The binder in this study, a nanobody, covered a patch of strands and neighbouring loops on GTP cyclohydrolase I from Calditrichota. Aromatic and aliphatic side chains lined this surface, with basic residues among them.

Target sequence: MADDLIVIRDIPFYSLCEHHLLPFFGKVHLAYIPRQNKVSGFSAITRLVDIFSRRLQIQERLTRQIANALMQFLDPRGVLVIVDAQQLCVSMRGTKKDSVRTVTRATRGEISPDCLPLLGFKTS

Starting nanobody: QVQLQESGGGLVQAGGSLRLSCVASGRITSNNAMVWFRQAPGKERKFVAAIPRTGTMYAESVKGRFTISRDNAKNTVHLQMNSLKPEDTAVYYCHSVNLNSDEQYWGKGTQVTVSS

Here is the predicted structure of the unmutated complex.
Amino acid sequence: MADDLIVIRDIPFYSLCEHHLLPFFGKVHLAYIPRQNKVSGFSAITRLVDIFSRRLQIQERLTRQIANALMQFLDPRGVLVIVDAQQLCVSMRGTKKDSVRTVTRATRGEISPDCLPLLGFKTS
Amino acid sequence: QVQLQESGGGLVQAGGSLRLSCVASGRITSNNAMVWFRQAPGKERKFVAAIPRTGTMYAESVKGRFTISRDNAKNTVHLQMNSLKPEDTAVYYCHSVNLNSDEQYWGKGTQVTVSS
């Protein structure tokens, strides 16, 4: 059983929520299990994240689209994608750093949430 | 600490053009999203345009009329506003987000007034 795991953390992103045109931004964390040495360089994966971020989005859809694209691009045994973001609040005066965050997750194929600690998240 | 200062606002006739500038006092890198917002009197502050990491994004109401650009060497972001309409009247704010630290910065705004 292959236990190789590639983890890429802290990929910055900035996107725009399609419902109210409110920006949301943060980090994408992902892990995948390669099939037969098919791995990707860091820049190709960050470019993939940027492509999906540079459009009107919903955080849950962004998360799923990145996971699906990694499955197609890398043909891995499994993929886990986490998007950890905050939404810019502009309904009042300008805001300082916001502490409220929304985390979304998508998994495809054979990958266990036991890899979450490597991404900086607790499993339980 | 980053301080942002907008300039280039003023009074212009409908159909005219203005170019807004935003100068940052601190370092701006590709990890800083640079954004323009605007706020009409009595309304919420609304997104206008952004350069997130690469590329550009625009609100639908300004697509084709406004162009955002940045010059990292000069720590400057611009908003070229063409074909201005009275509906574009607002205070325009420059906004920066450091995508590594999540720190956010706002300028004090510059008034744009479009008369018919």
């Amino acid at each position: 059983m292959a236990d190789d795991l590639i983890v890429i953390r802290d990929i910055p992103f900035y996107s725009l929520c399609e419902h109210h045109l409110l920006p949301f931004f943060g980090k994408v964390h992902l892990a995948y299990i390669p099939r037969q040495n098919k791995v990707s360089g860091f820049s190709a994966i960050t470019r993939l994240v940027d492509i999906f971020s540079r459009r009107l989005q919903i955080q849950e859809r962004l998360t799923r689209q990145i996971a699906n694209a990694l499955m197609q691009f890398l043909d891995p045994r499994g993929v886990l994608v986490i998007v950890d973001a905050q939404q810019l609040c502009v309904s009042m005066r300008g805001t300082k750093k916001d502490s409220v965050r929304t985390v979304t997750r998508a998994t495809r194929g054979e990958i266990s949430p036991d890899c979450l600690p490597l991404l900086g998240f607790k499993t339980s | 600490q980053v301080q942002l200062q907008e300039s280039g606002g003023g009074l212009v006739q409908a159909g005219g053009s203005l170019r807004l500038s935003c100068v940052a006092s601190g370092r701006i890198t590709s990890n800083n999203a640079m954004v323009w917002f605007r706020q009409a009197p009595g309304k919420e502050r609304k997104f206008v345009a952004a350069i997130p990491r690469t590329g550009t994004m625009y609100a639908e109401s300004v697509k084709g009329r406004f162009t955002i650009s940045r010059d990292n060497a000069k720590n400057t972001v611009h908003l070229q506003m063409n074909s201005l309409k009275p509906e574009d009247t607002a205070v325009y704010y420059c906004h920066s987000v450091n995508l590594n630290s999540d720190e956010q910065y706002w300028g004090k705004g510059t008034q744009v007034t479009v008369s018919s």

Numbering runs sequentially along each chain and follows no antibody scheme. Initially, the binder's A33, V35 and P52 gathered around target Y14, its CDR3 lay across target F25 and K27, and its framework covered target L16, P23, L88 and V90.

All structures and effects described here were computed by structure prediction, and none was measured. Each mutant was built on the working design, the best so far, and compared with it.

## Mutant 1: CDR3

The E103K variant was predicted to bind the target about as well. Neither side chain held a steady contact, which probably explains why reversing the charge mattered so little. E103 stayed.

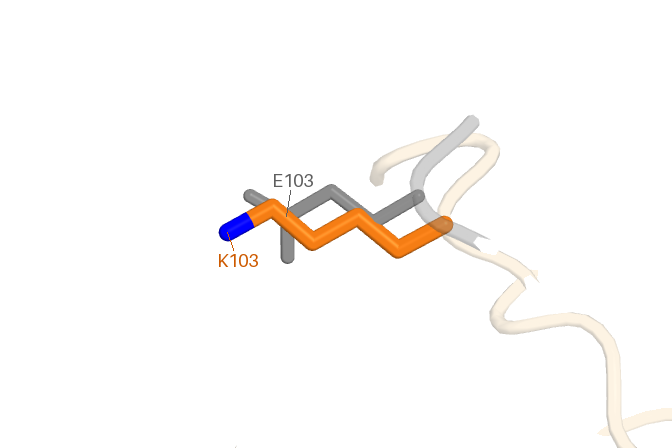
E103K, with no target residue near enough to draw; close-ups show old side chains in gray, new ones in orange and target residues in blue. Throughout, dashed lines are the polar contacts of just the one model drawn; the text counts only contacts that most of the models share.

## Mutant 2: CDR2 and CDR3

The predicted effect of M57F+H95I+V97F on binding was detrimental. M57 had rested against target L16 and R54, H95 against target L88, and V97 against target F25. The mutant could not be placed reliably, so new contacts were unknown. The added rings may have crowded the interface, but no mutation could be singled out.

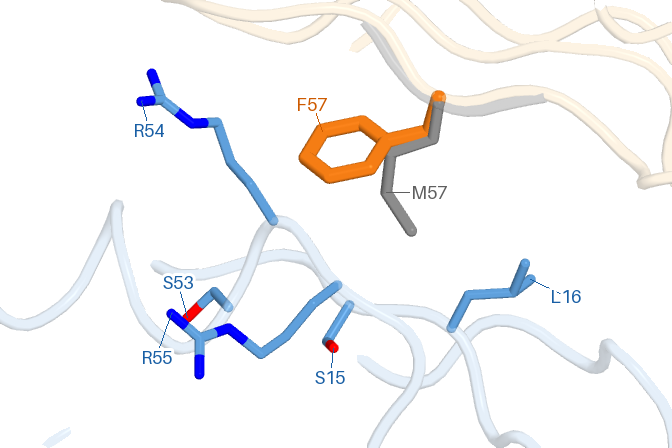
M57F, overlaid on the earlier pose, near target L16, R54 and R55.

## Mutant 3: CDR2 and CDR3

Compared with the working design, T54P+G55H+N100M produced tighter predicted binding. P54 gave up threonine's hydrogen bond to target R54, but H55 leaned against that arginine, which glycine had only grazed. M100 kept the backbone hydrogen bond to target K27 and added contact with target P12.

Elsewhere, binder F47, A50 and M57 gained contacts, while binder R53 lost target P12 and its salt bridge to target D50. Extra packing may have outweighed the lost bonds, though no mutation earned individual credit. All three were carried forward.

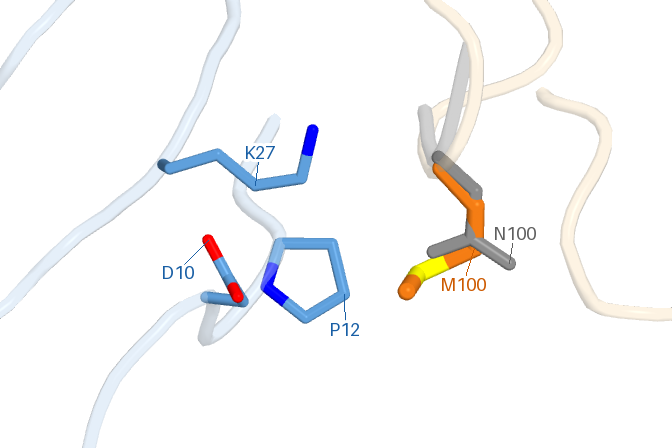
N100M beside target D10, P12 and K27.

## Mutant 4: CDR1, CDR2 and CDR3

V35E+P52I+Y105F: a far worse binder in the prediction. V35 and P52 had both pressed on target Y14, while Y105 only brushed target T95. No dependable pose emerged. Burying a charge beside the tyrosine ring could be costly, as could replacing the proline, and this mutant did not separate the two.

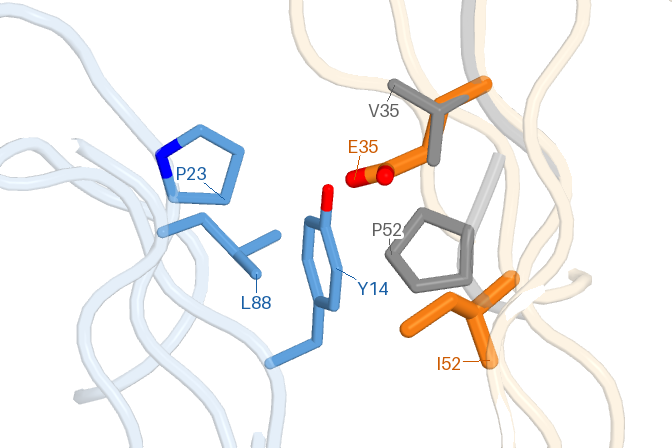
P52I and V35E, overlaid on the earlier pose, near target Y14, P23 and L88.

## Mutant 5: CDR2

What P52V did to predicted binding was weaken it greatly. The nanobody docked differently, with V52 against target M92 instead of Y14. Valine is close to proline in size, so proline's ring shape or its restraint on the backbone probably mattered.

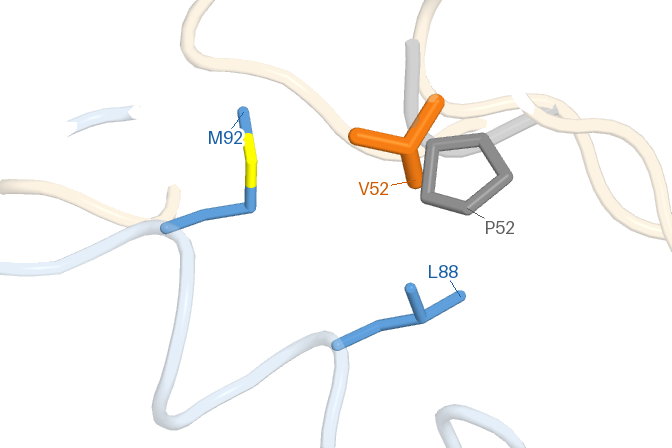
P52V near target L88 and M92, with the old binder overlaid on the new pose.

## Mutant 6: CDR2 and CDR3

The A50I+P52G+D102V variant was predicted to bind far worse. A50 and P52 had touched target Y14, and D102 had formed salt bridges with target K27 and R101. In the changed pose, I50 met target P23, G52 had no lasting partner, and V102 lay against target L16, R54 and R55. Losing either the proline or the acid could have contributed.

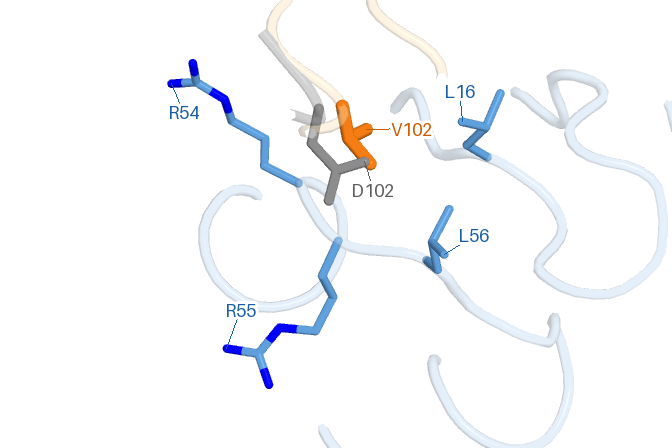
D102V near target L16, R54 and R55, with the old binder overlaid on the new pose.

## Mutant 7: CDR3

The computed effect of D102E on binding was favorable. Glutamate kept the salt bridges to target K27 and R101, and added a hydrogen bond to target Q86 and packing on target F25. Its extra methylene apparently supplied useful reach, although binder L99 and W106 lost some contacts. D102E joined the working design.

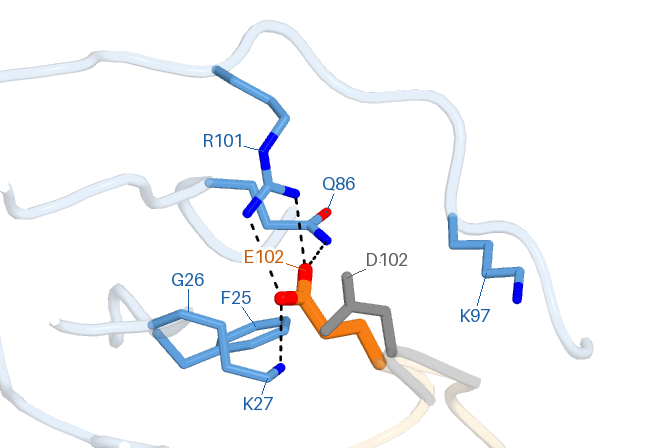
D102E among target F25, K27, Q86 and R101.

## Mutant 8: CDR1 and CDR3

Set against the working design, A33S+V97Y+Y105Q produced much looser predicted binding. The original residues had touched target Y14, F25 and T95, respectively, and none of the replacements held a steady contact. The pose shifted, and binder V35, F37 and F47 lost packing too. A tyrosine at 97 may have been too large, but it was not tested alone.

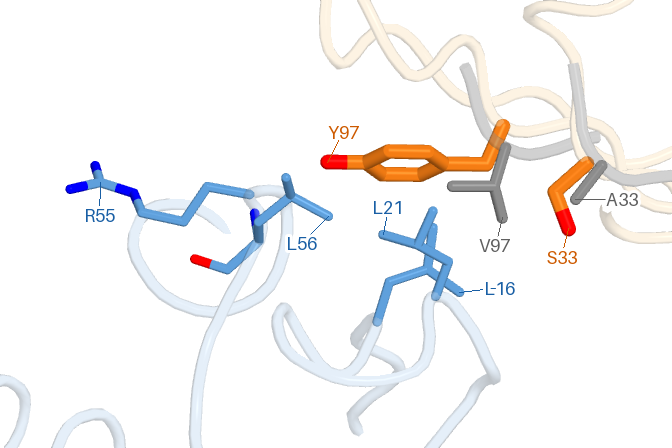
V97Y and A33S near target L16, L21 and R55, with the old binder overlaid on the new pose.

## Mutant 9: CDR2

P52A: a much worse predicted binder. Alanine only skimmed target Y14 and R54. Binder V35, F37 and F47 lost their respective holds on target Y14, V90 and P23, although binder Q104 gained a hydrogen bond to target Q86. Together with P52V, this suggested that the proline helped seat the wider interface.

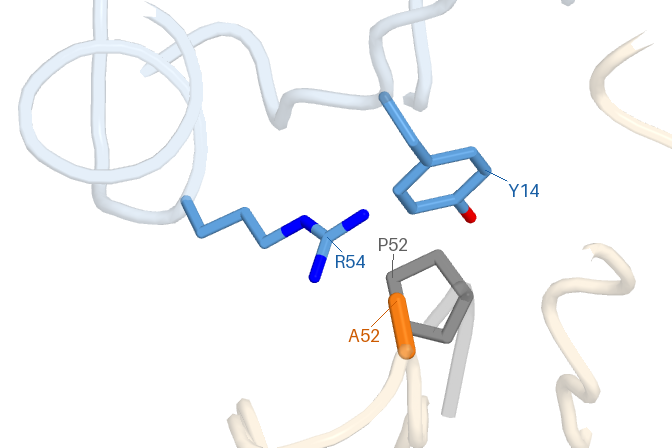
P52A beside target Y14 and R54.

## Mutant 10: CDR1

What V35T did to modelled binding was strengthen it. Valine had simply packed against target Y14, whereas threonine, nearly identical in shape, hydrogen-bonded to it. Binder M57 and V97 also came onto Y14, and L99 regained target F25. The hydroxyl seemed to satisfy the tyrosine's polar side without adding bulk. V35T was kept.

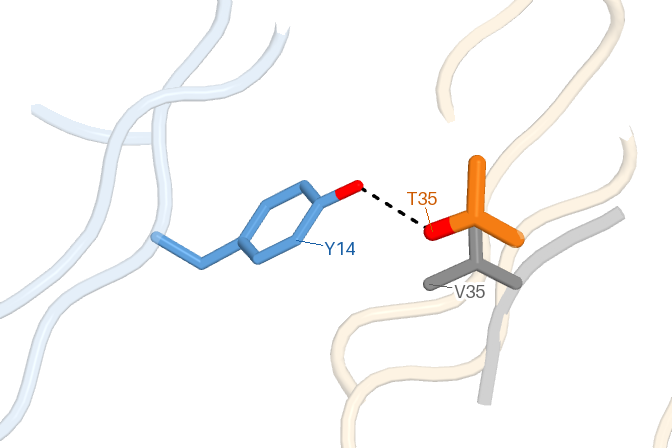
V35T beside target Y14.

## Mutant 11: CDR2 and CDR3

The R53W+L99F+Y105L variant was expected to bind far worse. W53 made a backbone hydrogen bond to target R54, where R53 had no steady partner. F99 kept leucine's contacts with target Y14 and K27 but traded F25 for P12. L105 lost target T95, and binder F47 slid from target P23 to L21. The larger rings may have disturbed the fit.

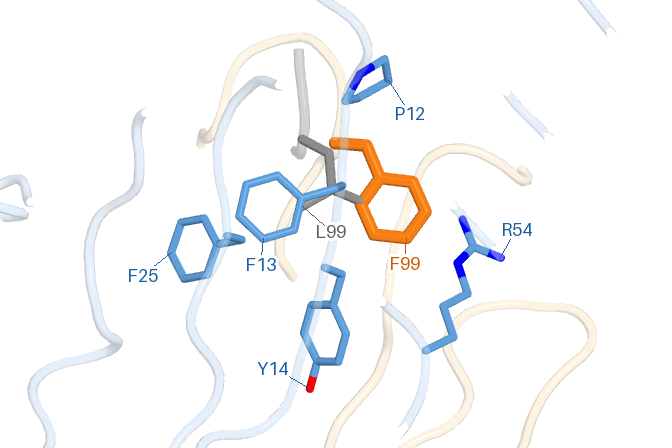
L99F among target P12, Y14 and F25.

## Mutant 12: CDR3

The predicted effect of M100D on binding was neutral. Aspartate lost the packing on target P12 but kept the backbone hydrogen bond to target K27, suggesting that the side chain mattered little here. Binder W106 gained a bond to the backbone of target C89, while binder R45 left target V90. M100 stayed.

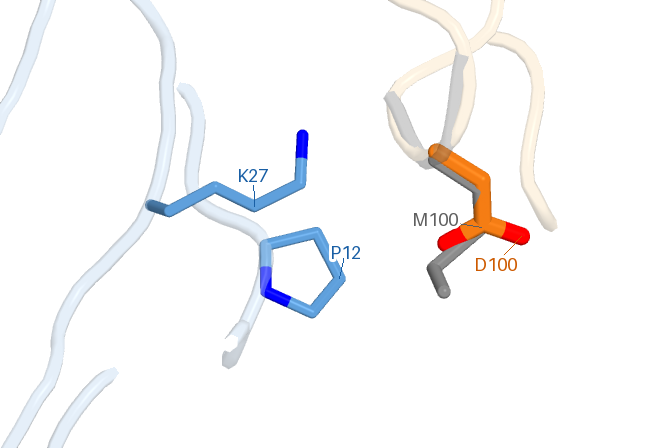
M100D beside target P12 and K27.

## Mutant 13: CDR2

Relative to the working design, P54G produced equivalent predicted binding. Neither residue touched the target consistently. Unlike the proline at 52, this one appeared dispensable, though it remained in the working design.

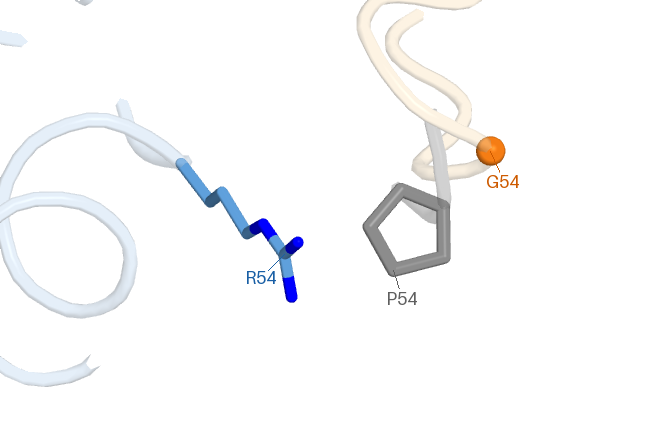
Binder P54G near target R54.

## Mutant 14: CDR1 and CDR3

T35N+V97P+Y105G: a far worse binder by prediction. These replaced the hydrogen-bond partner of target Y14, a valine touching target Y14 and F25, and the ring resting on target T95. No trustworthy pose was found. Proline and glycine may have distorted CDR3, so asparagine could not be judged separately.

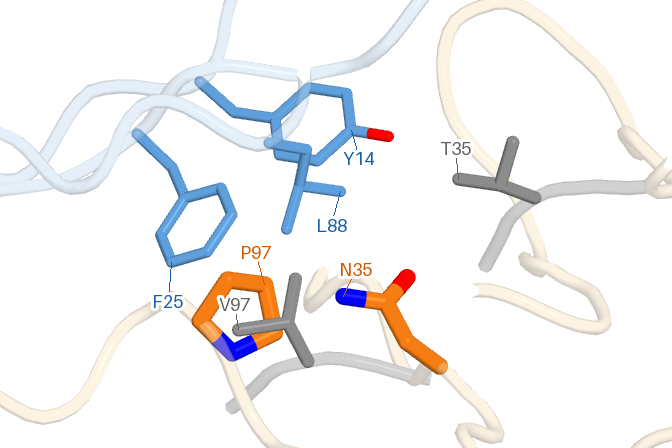
V97P and T35N near target Y14, F25 and L88.

## Mutant 15: CDR2 and CDR3

What H55S+L99D+Y105R did to predicted binding was weaken it. S55 still touched target R54, but R105 lost target T95. D99 kept the backbone bond to target K27 while exchanging Y14 and F25 for P12. Binder F37 and R45 also left target V90, and M57 left Y14. An acid plausibly suited the aromatic patch less than leucine, though its effect was not isolated.

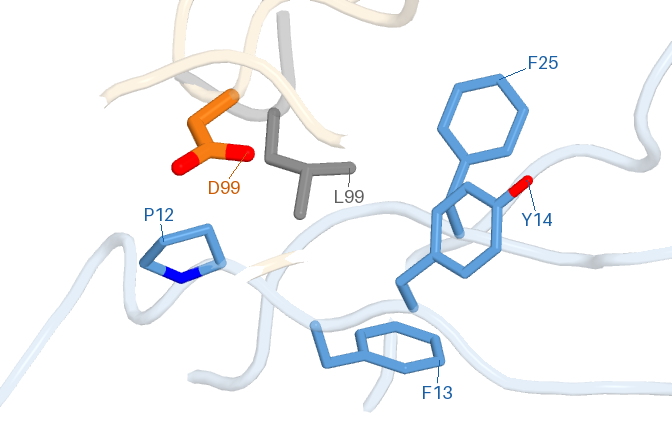
L99D among target P12, Y14 and F25.

## Mutant 16: CDR1

The A33P variant was predicted to bind the target worse. Proline still touched target Y14, but binder A50 lost that contact, R45 left target V90, and F47 moved from target P23 to L21. Binder L99 gained target F13. The ring may have nudged its neighbours out of place.

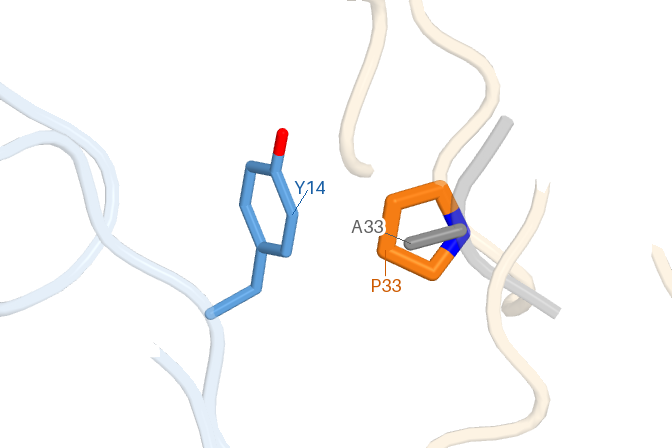
A33P beside target Y14.

## Mutant 17: CDR1, CDR2 and CDR3

The modelled effect of A33W+R53Y+H95F on binding was strongly detrimental. W33 reached target R54 as well as Y14, Y53 gained a backbone hydrogen bond to R54, and F95 retained target L88. However, binder A50 and P52 both lost Y14, and F47 again left target P23 for L21. Crowding by tryptophan was a plausible but unisolated cause.

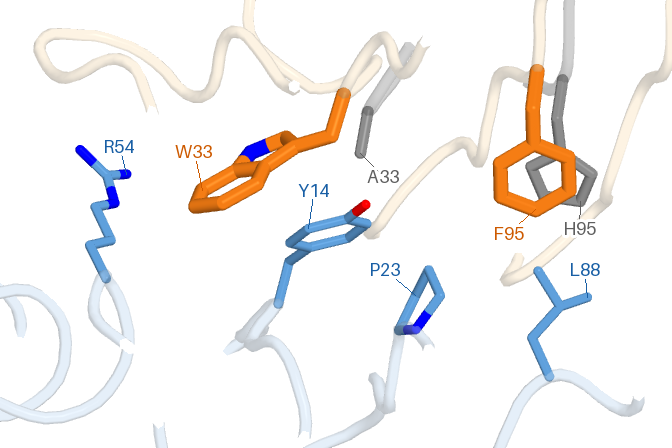
A33W and H95F near target Y14, P23, R54 and L88.

## What the target wants

The best design carried V35T+T54P+G55H+N100M+D102E. It was predicted to bind far better than the starting nanobody, with a confidently modelled interface.

Final nanobody: QVQLQESGGGLVQAGGSLRLSCVASGRITSNNAMTWFRQAPGKERKFVAAIPRPHTMYAESVKGRFTISRDNAKNTVHLQMNSLKPEDTAVYYCHSVNLMSEEQYWGKGTQVTVSS

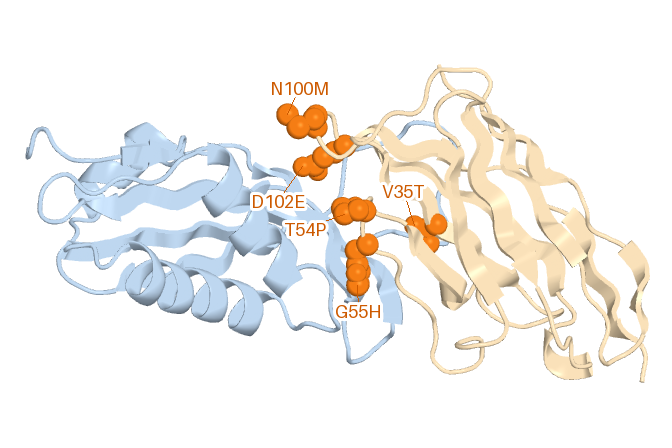
The final complex, with the target in pale blue, the binder in pale orange and side chains changed from the start as orange spheres.

The predictions favored compact binder residues around target Y14: alanine at 33, a hydrogen-bonding threonine at 35 and, especially, proline at 52. At binder 102 they favored glutamate, an acid long enough to engage target Q86 along with K27 and R101.

Binder V97 and L99 supplied aliphatic packing against target Y14 and F25, and Y105 rested on target T95, although these were only changed in combinations. Framework F37, F47 and W106 provided aromatic cover for target L16, P23, L88 and V90. Binder positions 54, 100 and 103 tolerated the substitutions tested singly.

The predictions argued against replacing binder P52 and, less directly, against adding bulk or charge around target Y14 and F25. New contacts did not appear to compensate when that close packing was disturbed.